Interviewer: The target is the ECF RNA polymerase sigma factor SigE from a Flavobacteriales bacterium.

Target sequence: MDPKRAYFAPLNERCQMVMDLAAYNRCVDAHSDALFRFALKHLRDRDNAKDIVQDSFLRLWLKLDTVDENKCRSYLFTTAHNLIVDRSRRRKFVTRYADGHENILVAHQSKYGLKDELDRLLDTLPPIQRSLVLLRDLEGFAYQEIADMTGLDMTKVKVYLFRARKALQERIGDPALVA

Starting binder: MTIKEIAKALLKAIEKGDSFQSLKKALKSDNGDSEDLIDKLDDVLFFARIFGGGDEDDADKVAKFLKKLIK

Here is the predicted structure of the unmutated complex.
Amino acid sequence: MDPKRAYFAPLNERCQMVMDLAAYNRCVDAHSDALFRFALKHLRDRDNAKDIVQDSFLRLWLKLDTVDENKCRSYLFTTAHNLIVDRSRRRKFVTRYADGHENILVAHQSKYGLKDELDRLLDTLPPIQRSLVLLRDLEGFAYQEIADMTGLDMTKVKVYLFRARKALQERIGDPALVA
Amino acid sequence: MTIKEIAKALLKAIEKGDSFQSLKKALKSDNGDSEDLIDKLDDVLFFARIFGGGDEDDADKVAKFLKKLIK
Repeated sequence: MDPKRAYFAPLNERCQMVMDLAAYNRCVDAHSDALFRFALKHLRDRDNAKDIVQDSFLRLWLKLDTVDENKCRSYLFTTAHNLIVDRSRRRKFVTRYADGHENILVAHQSKYGLKDELDRLLDTLPPIQRSLVLLRDLEGFAYQEIADMTGLDMTKVKVYLFRARKALQERIGDPALVA
Repeated sequence: MTIKEIAKALLKAIEKGDSFQSLKKALKSDNGDSEDLIDKLDDVLFFARIFGGGDEDDADKVAKFLKKLIK
């Protein structure tokens, strides 16, 4: 494998390279769909979600010399989480006229159906709580992995997840879905 | 497929000890519109984890909630 094919290879002979191009492509194949789903549920905008996915993989590419293949999933979701939080924060402060609703611009909220109810309920959560419930209950990351990814201690991860789940459970609009 | 049918398929996979990844692969190979079905399956599982207790990846809690959806 020639590292120069992958990107820009001034360091193509480094003995510290952890992932080659084949490993990177395996990571793309394994994780791009889940990463897109995560970003889309956060942002509710396909174009913005695609941008997050692309930027996350570009950043992984730039870190091939330090990120093990067995850590690429956590790296990608950490990167996407931070990009989404930073983008939301910057957009809020920069525009000042932009509402906090931009993450739901594509939300045609139906009051019926499981998908529409889950999407509506996720929109009611603060971004950090939304991210934690997606990482834990959709993507299946362990609590310690989530703590490492977000920089929160284990106690805060568990408290925020409890709050997020409780809020979702209390706000369900169709009792039959709960019963 | 309806929500109840998806819940039945997930419950059957849990009872057989099959992974949800294997179930998804089987559904993709059997259906022409498998992307929509896989999205629904992921949403049902997500919902079951949120409402089934959620602290651990416990198949019993997920199964308990799925049984409620089938009724």

Designer: All structures and effects here are a model's predictions, plausible but not experimentally verified.

Interviewer: The first variant changes the binder's Asp43 to Leu and Ile50 to Tyr. Asp43 salt-bridges target Lys41, and Ile50 rests against target Asp137 and Leu168.

Designer: Predicted affinity is far lower, with no reliable binding arrangement. Losing the salt bridge or crowding in a ring could be responsible.

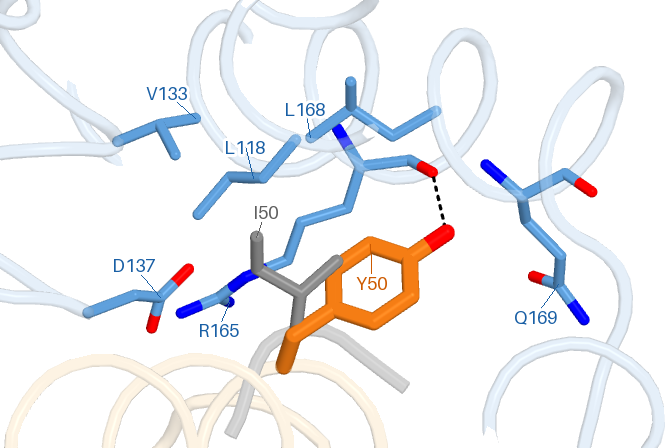
Ile50 to Tyr near target Asp137 and Leu168, with old side chains gray, new ones orange and target residues blue. Only one of the repeated predictions is pictured each time, with dashes for its possible hydrogen bonds; the text goes by what most predictions agree on, which may be fewer bonds.

Interviewer: What about Phe46 to Tyr with Ile50 to Asp? Phe46 nestles among target Leu118, Leu122, Val133, Leu134, Asp137 and Leu138.

Designer: A large predicted loss, again without a dependable placement. Both edits probably bring polar groups into greasy surroundings.

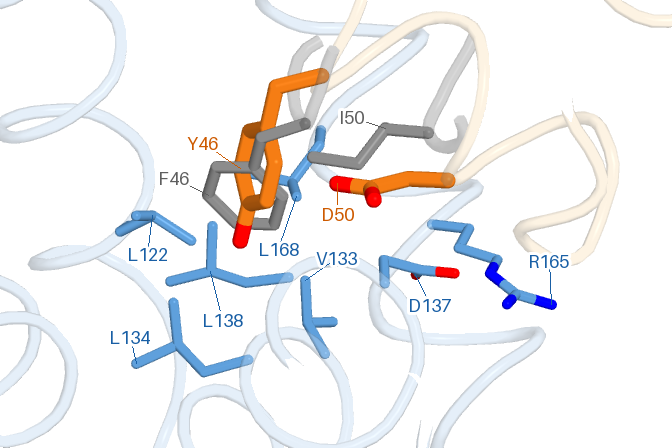
Phe46 to Tyr and Ile50 to Asp near target Leu134, Asp137 and Leu168.

Interviewer: And Asp43 to Met, Gly54 to Glu and Lys68 to Trp? Asp43 pairs with target Lys41, Gly54's backbone hydrogen-bonds to target Tyr143 and Arg165, and Lys68 has no lasting partner.

Designer: This is predicted to destabilize the complex severely, leaving its arrangement uncertain. The salt bridge is again impossible, and the loop may need glycine's flexibility. The starting binder remains the working design.

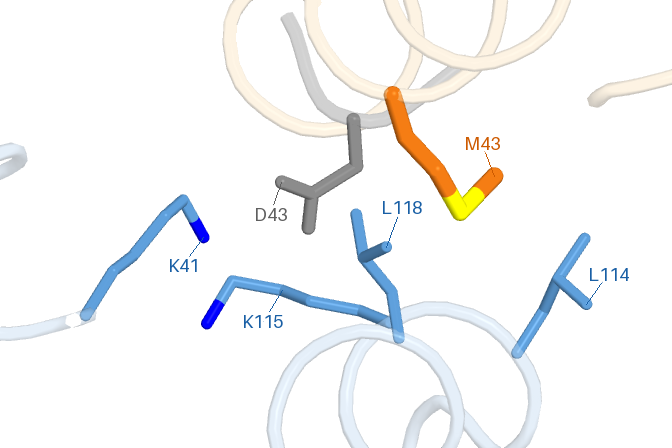
Asp43 to Met near target Lys41 and Leu118.

Interviewer: Next, Phe47 to Met and Phe51 to Glu. Phe47 touches target Leu114, Leu118 and Ile172; Phe51 touches target Gln169 and Ile172.

Designer: Predicted affinity is about unchanged, so neither stays. Met47 keeps those partners, while Glu51 keeps only Ile172. Neither ring seems essential.

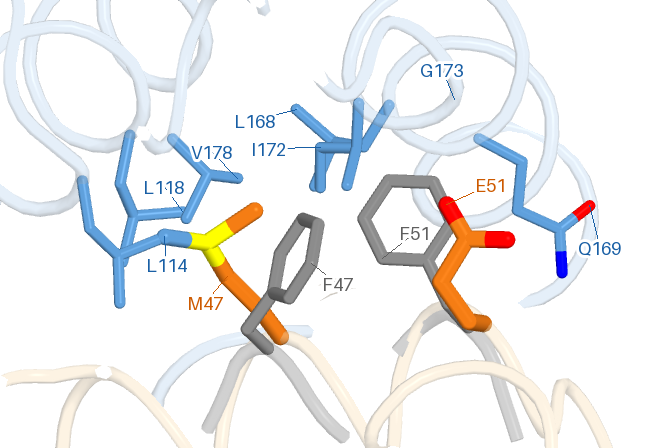
Phe47 to Met and Phe51 to Glu near target Leu114 and Ile172.

Interviewer: Suppose Phe51 to Met comes with Asp39 to Asn, where the aspartate has no steady contact?

Designer: That is predicted to bind more tightly, and becomes the working design. Met51 lies against target Gln169, and Asn39 grazes target Arg37. These sparse contacts don't explain the gain.

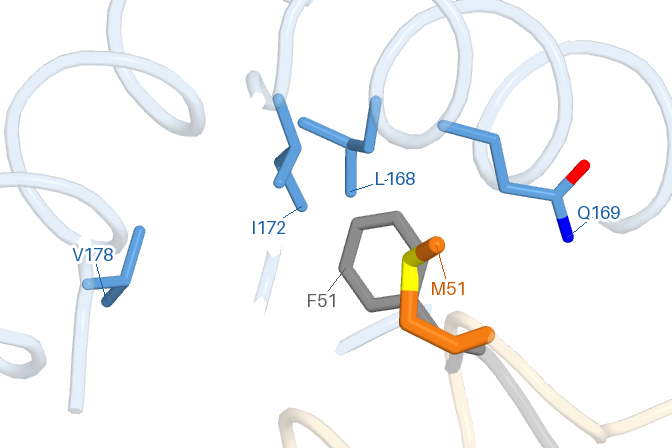
Phe51 to Met near target Gln169 and Ile172.

Interviewer: Now Lys28 to Arg, Asn39 to Trp and Arg49 to Asn. Lys28 is unengaged, Asn39 brushes target Arg37, and Arg49 hydrogen-bonds to target Asp137's backbone.

Designer: A predicted gain, and all three carry forward. Trp39 hydrogen-bonds to target Asp33 and covers Phe36, Arg37 and Leu40. Asn49 keeps the backbone bond, and Arg28 stays free. The broad ring plausibly helps, though its effect isn't isolated.

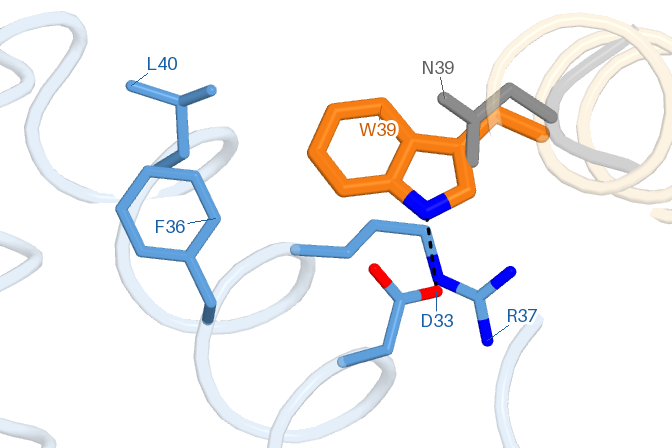
Asn39 to Trp near target Asp33, Phe36, Arg37 and Leu40.

Interviewer: How about Leu45 to Ile and Phe47 to Tyr? Leu45 skims target Asp137; Phe47 now meets target Leu114, Leu118, Ile172 and Pro175.

Designer: The variant is expected to be a stronger binder, so both stay. Ile45 also skims Leu138, while Tyr47 gives up Leu118. Elsewhere, binder Gln21 bonds to target Leu138's backbone and binder Arg28 salt-bridges target Asp33, so the benefit may be indirect.

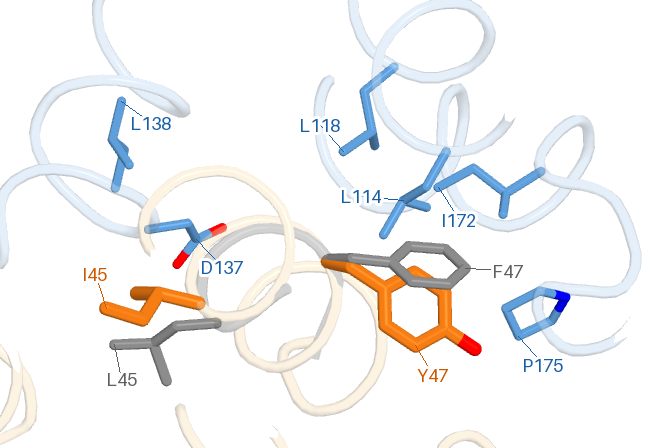
Phe47 to Tyr and Leu45 to Ile near target Leu114, Ile172 and Asp137.

Interviewer: Take Gln21 to Arg, Trp39 to Glu and Asp57 to Gly. Gln21 bonds to the backbone of target Leu138 and Glu139, Trp39 now spans target Arg37, Leu40, Lys41 and Lys115, and Asp57 salt-bridges target Arg136 and Arg165.

Designer: It is predicted to bind more weakly. Arg21 and Gly57 disengage, and Glu39 hardly reaches Lys115. Any of these losses could matter.

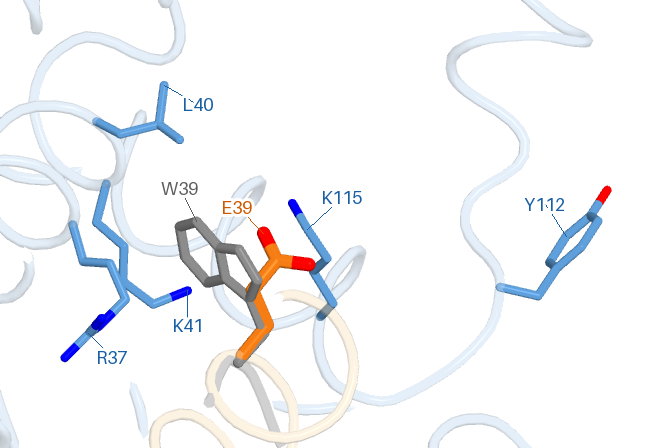
Trp39 to Glu near target Arg37, Lys41 and Lys115.

Interviewer: What of Phe46 to Met and Asn49 to Glu? Phe46 fills its leucine-lined pocket, and Asn49 bonds to target Asp137's backbone.

Designer: Predicted affinity drops sharply. Met46 keeps most neighbors but loses target Val133. Glu49 loses the backbone bond and puts negative charge beside Asp137, which probably repels it.

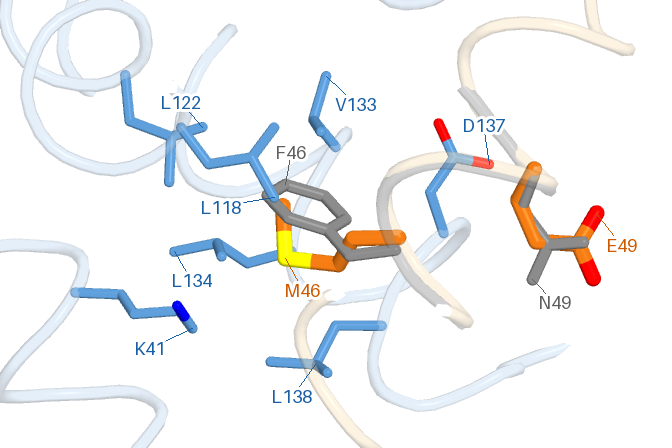
Phe46 to Met and Asn49 to Glu near target Val133, Asp137 and Leu138.

Interviewer: Then Arg28 to Gln and Leu69 to Lys? Arg28 pairs with target Asp33, and Leu69 leans on target Pro175.

Designer: A predicted loss. Lys69 salt-bridges target Asp174 and bonds to Pro175's backbone, but Gln28 detaches, and binder Gln21 loses its bond to target Leu138. The new links apparently don't compensate.

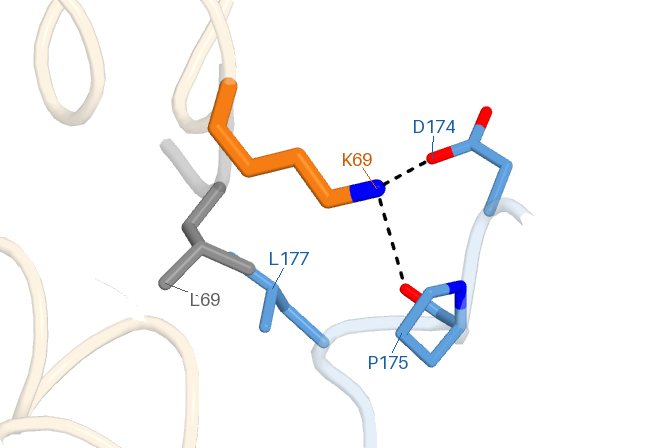
Leu69 to Lys near target Asp174, Pro175 and Leu177.

Interviewer: Consider Gln21 to Tyr and Ile45 to His. Gln21 holds the target backbone at Leu138 and Glu139, and Ile45 lightly meets target Asp137 and Leu138.

Designer: The expected result is a weaker binder. Neither newcomer keeps steady contact, and binder Arg28's salt bridge disappears. Glutamine's amide may suit that backbone better than tyrosine or arginine.

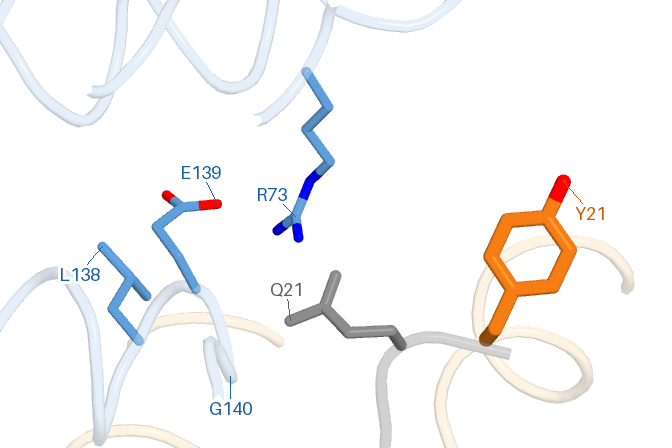
Gln21 to Tyr near target Leu138 and Glu139.

Interviewer: And Ile3 to Leu with Asn49 to Phe? Ile3 grazes target Ala179, while Asn49 has its bond to target Asp137.

Designer: The pair is predicted to destabilize the complex greatly. Leu3 brushes target Val178. Phe49 still touches Asp137, but its ring cannot hydrogen-bond, and the binder shifts position. As with glutamate, losing that bond looks costly.

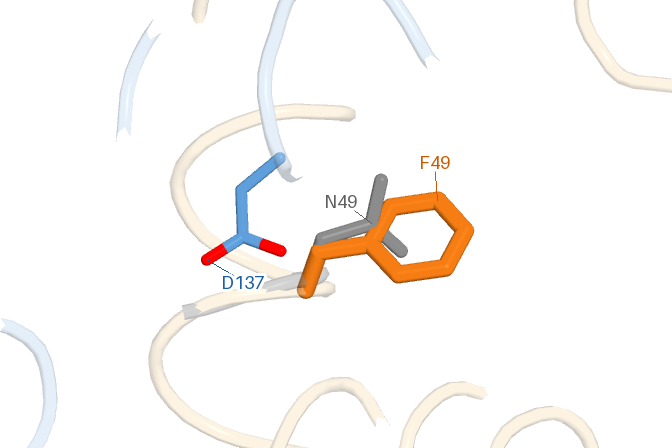
Asn49 to Phe beside target Asp137.

Interviewer: What happens with Ile38 to Met and Ile50 to Leu? Ile38 touches target Arg37; Ile50 touches target Asp137 and Leu168, with a backbone bond to Gln169.

Designer: Predicted affinity is higher, and both join the working design. Met38 retains Arg37. Leu50 trades Asp137 for Arg165 and keeps the rest, so its different branching may fit better. Binder Arg28 also gains a bond to target Asp29's backbone.

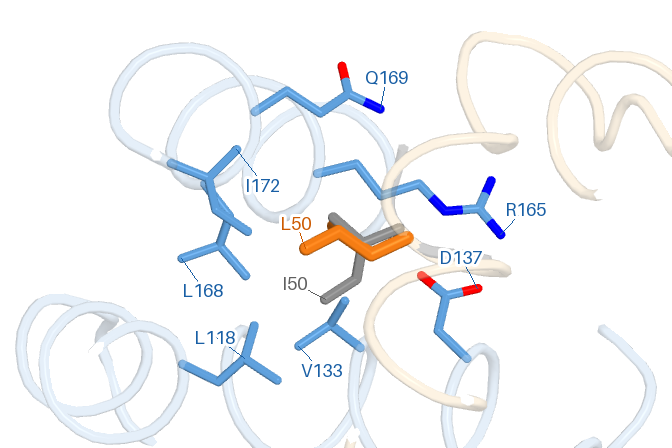
Ile50 to Leu near target Asp137, Arg165 and Leu168.

Interviewer: How do Ile3 to Thr and Phe46 to Ile fare? Ile3 now lies against target Tyr112, and Phe46 occupies its pocket.

Designer: They are predicted to bind more weakly. Thr3 meets target Val178 instead. Ile46 touches target Lys41, Leu118 and Leu138 but loses Leu122, Val133, Leu134 and Asp137, so it is probably too short.

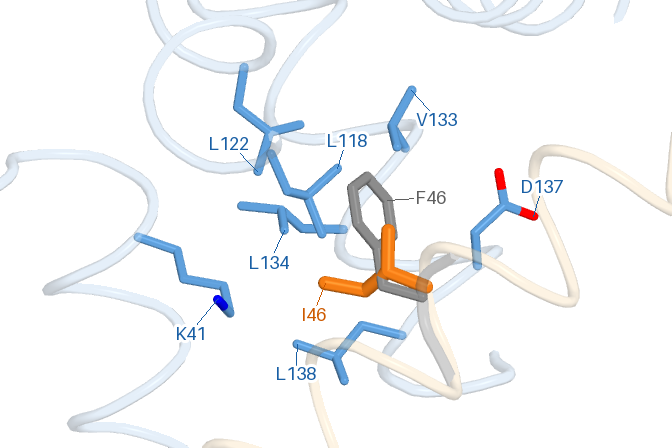
Phe46 to Ile near target Leu118, Leu122, Val133 and Leu134.

Interviewer: And Arg28 to Lys, Leu50 to Ile and Met51 to Leu? Arg28 engages target Asp29 and Asp33, Leu50 target Arg165 and Leu168, and Met51 now target Gln169 and Ile172.

Designer: A predicted loss. Lys28 keeps the polar links but no longer nestles against Asp33, Ile50 loses Arg165, and Leu51 loses Gln169. Together, these likely loosen the fit.

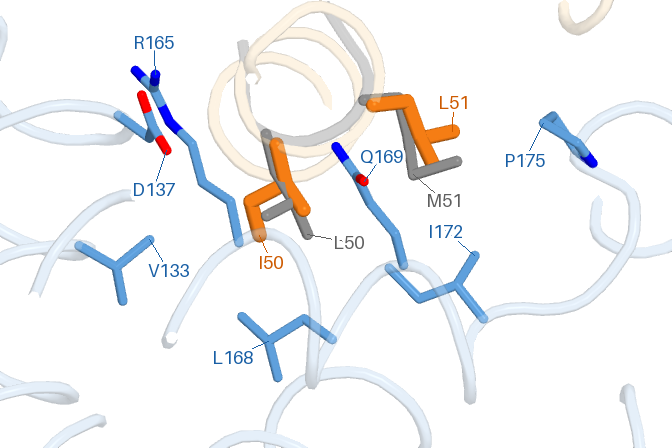
Leu50 to Ile and Met51 to Leu near target Arg165, Gln169 and Ile172.

Interviewer: Which design is best overall, and what does this target want?

Designer: The working design, with Arg28, Met38, Trp39, Ile45, Tyr47, Asn49, Leu50 and Met51, is predicted to bind far more tightly than the start.

Final binder: MTIKEIAKALLKAIEKGDSFQSLKKALRSDNGDSEDLMWKLDDVIFYANLMGGGDEDDADKVAKFLKKLIK

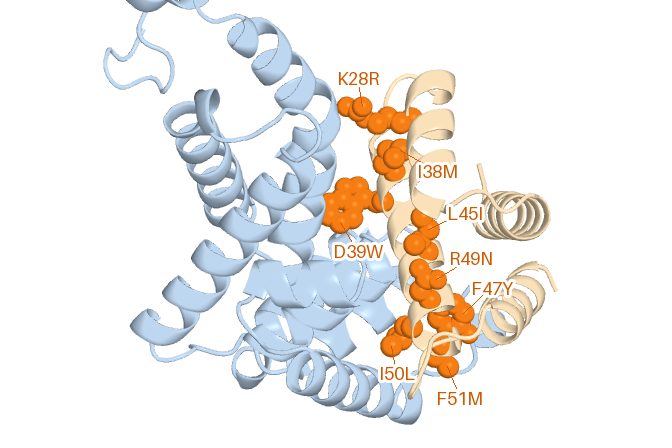
The final complex, target pale blue and binder pale orange, with changed side chains as orange spheres.

Designer: The predictions favor a hydrophobic center on the binder's third helix: Phe46 in the target's leucine-rich pocket, Leu50 against target Arg165 and Leu168, and Trp39 across target Arg37, Leu40 and Lys41. Binder positions 47 and 51 seem more tolerant, with Tyr and Met favored.

Around that center, they favor polar partners. The binder's Asp43 pairs with target Lys41, its Asp57 with target Arg136 and Arg165, and its Arg28 with target Asp33. Binder Gln21 and Asn49 hydrogen-bond to the target backbone from Asp137 to Glu139.

They disfavor replacing binder Phe46, putting Tyr or Asp at 50, making 43 hydrophobic, or placing an acid or a nonpolar ring at 49. Since edits always come in groups, each preference remains an inference.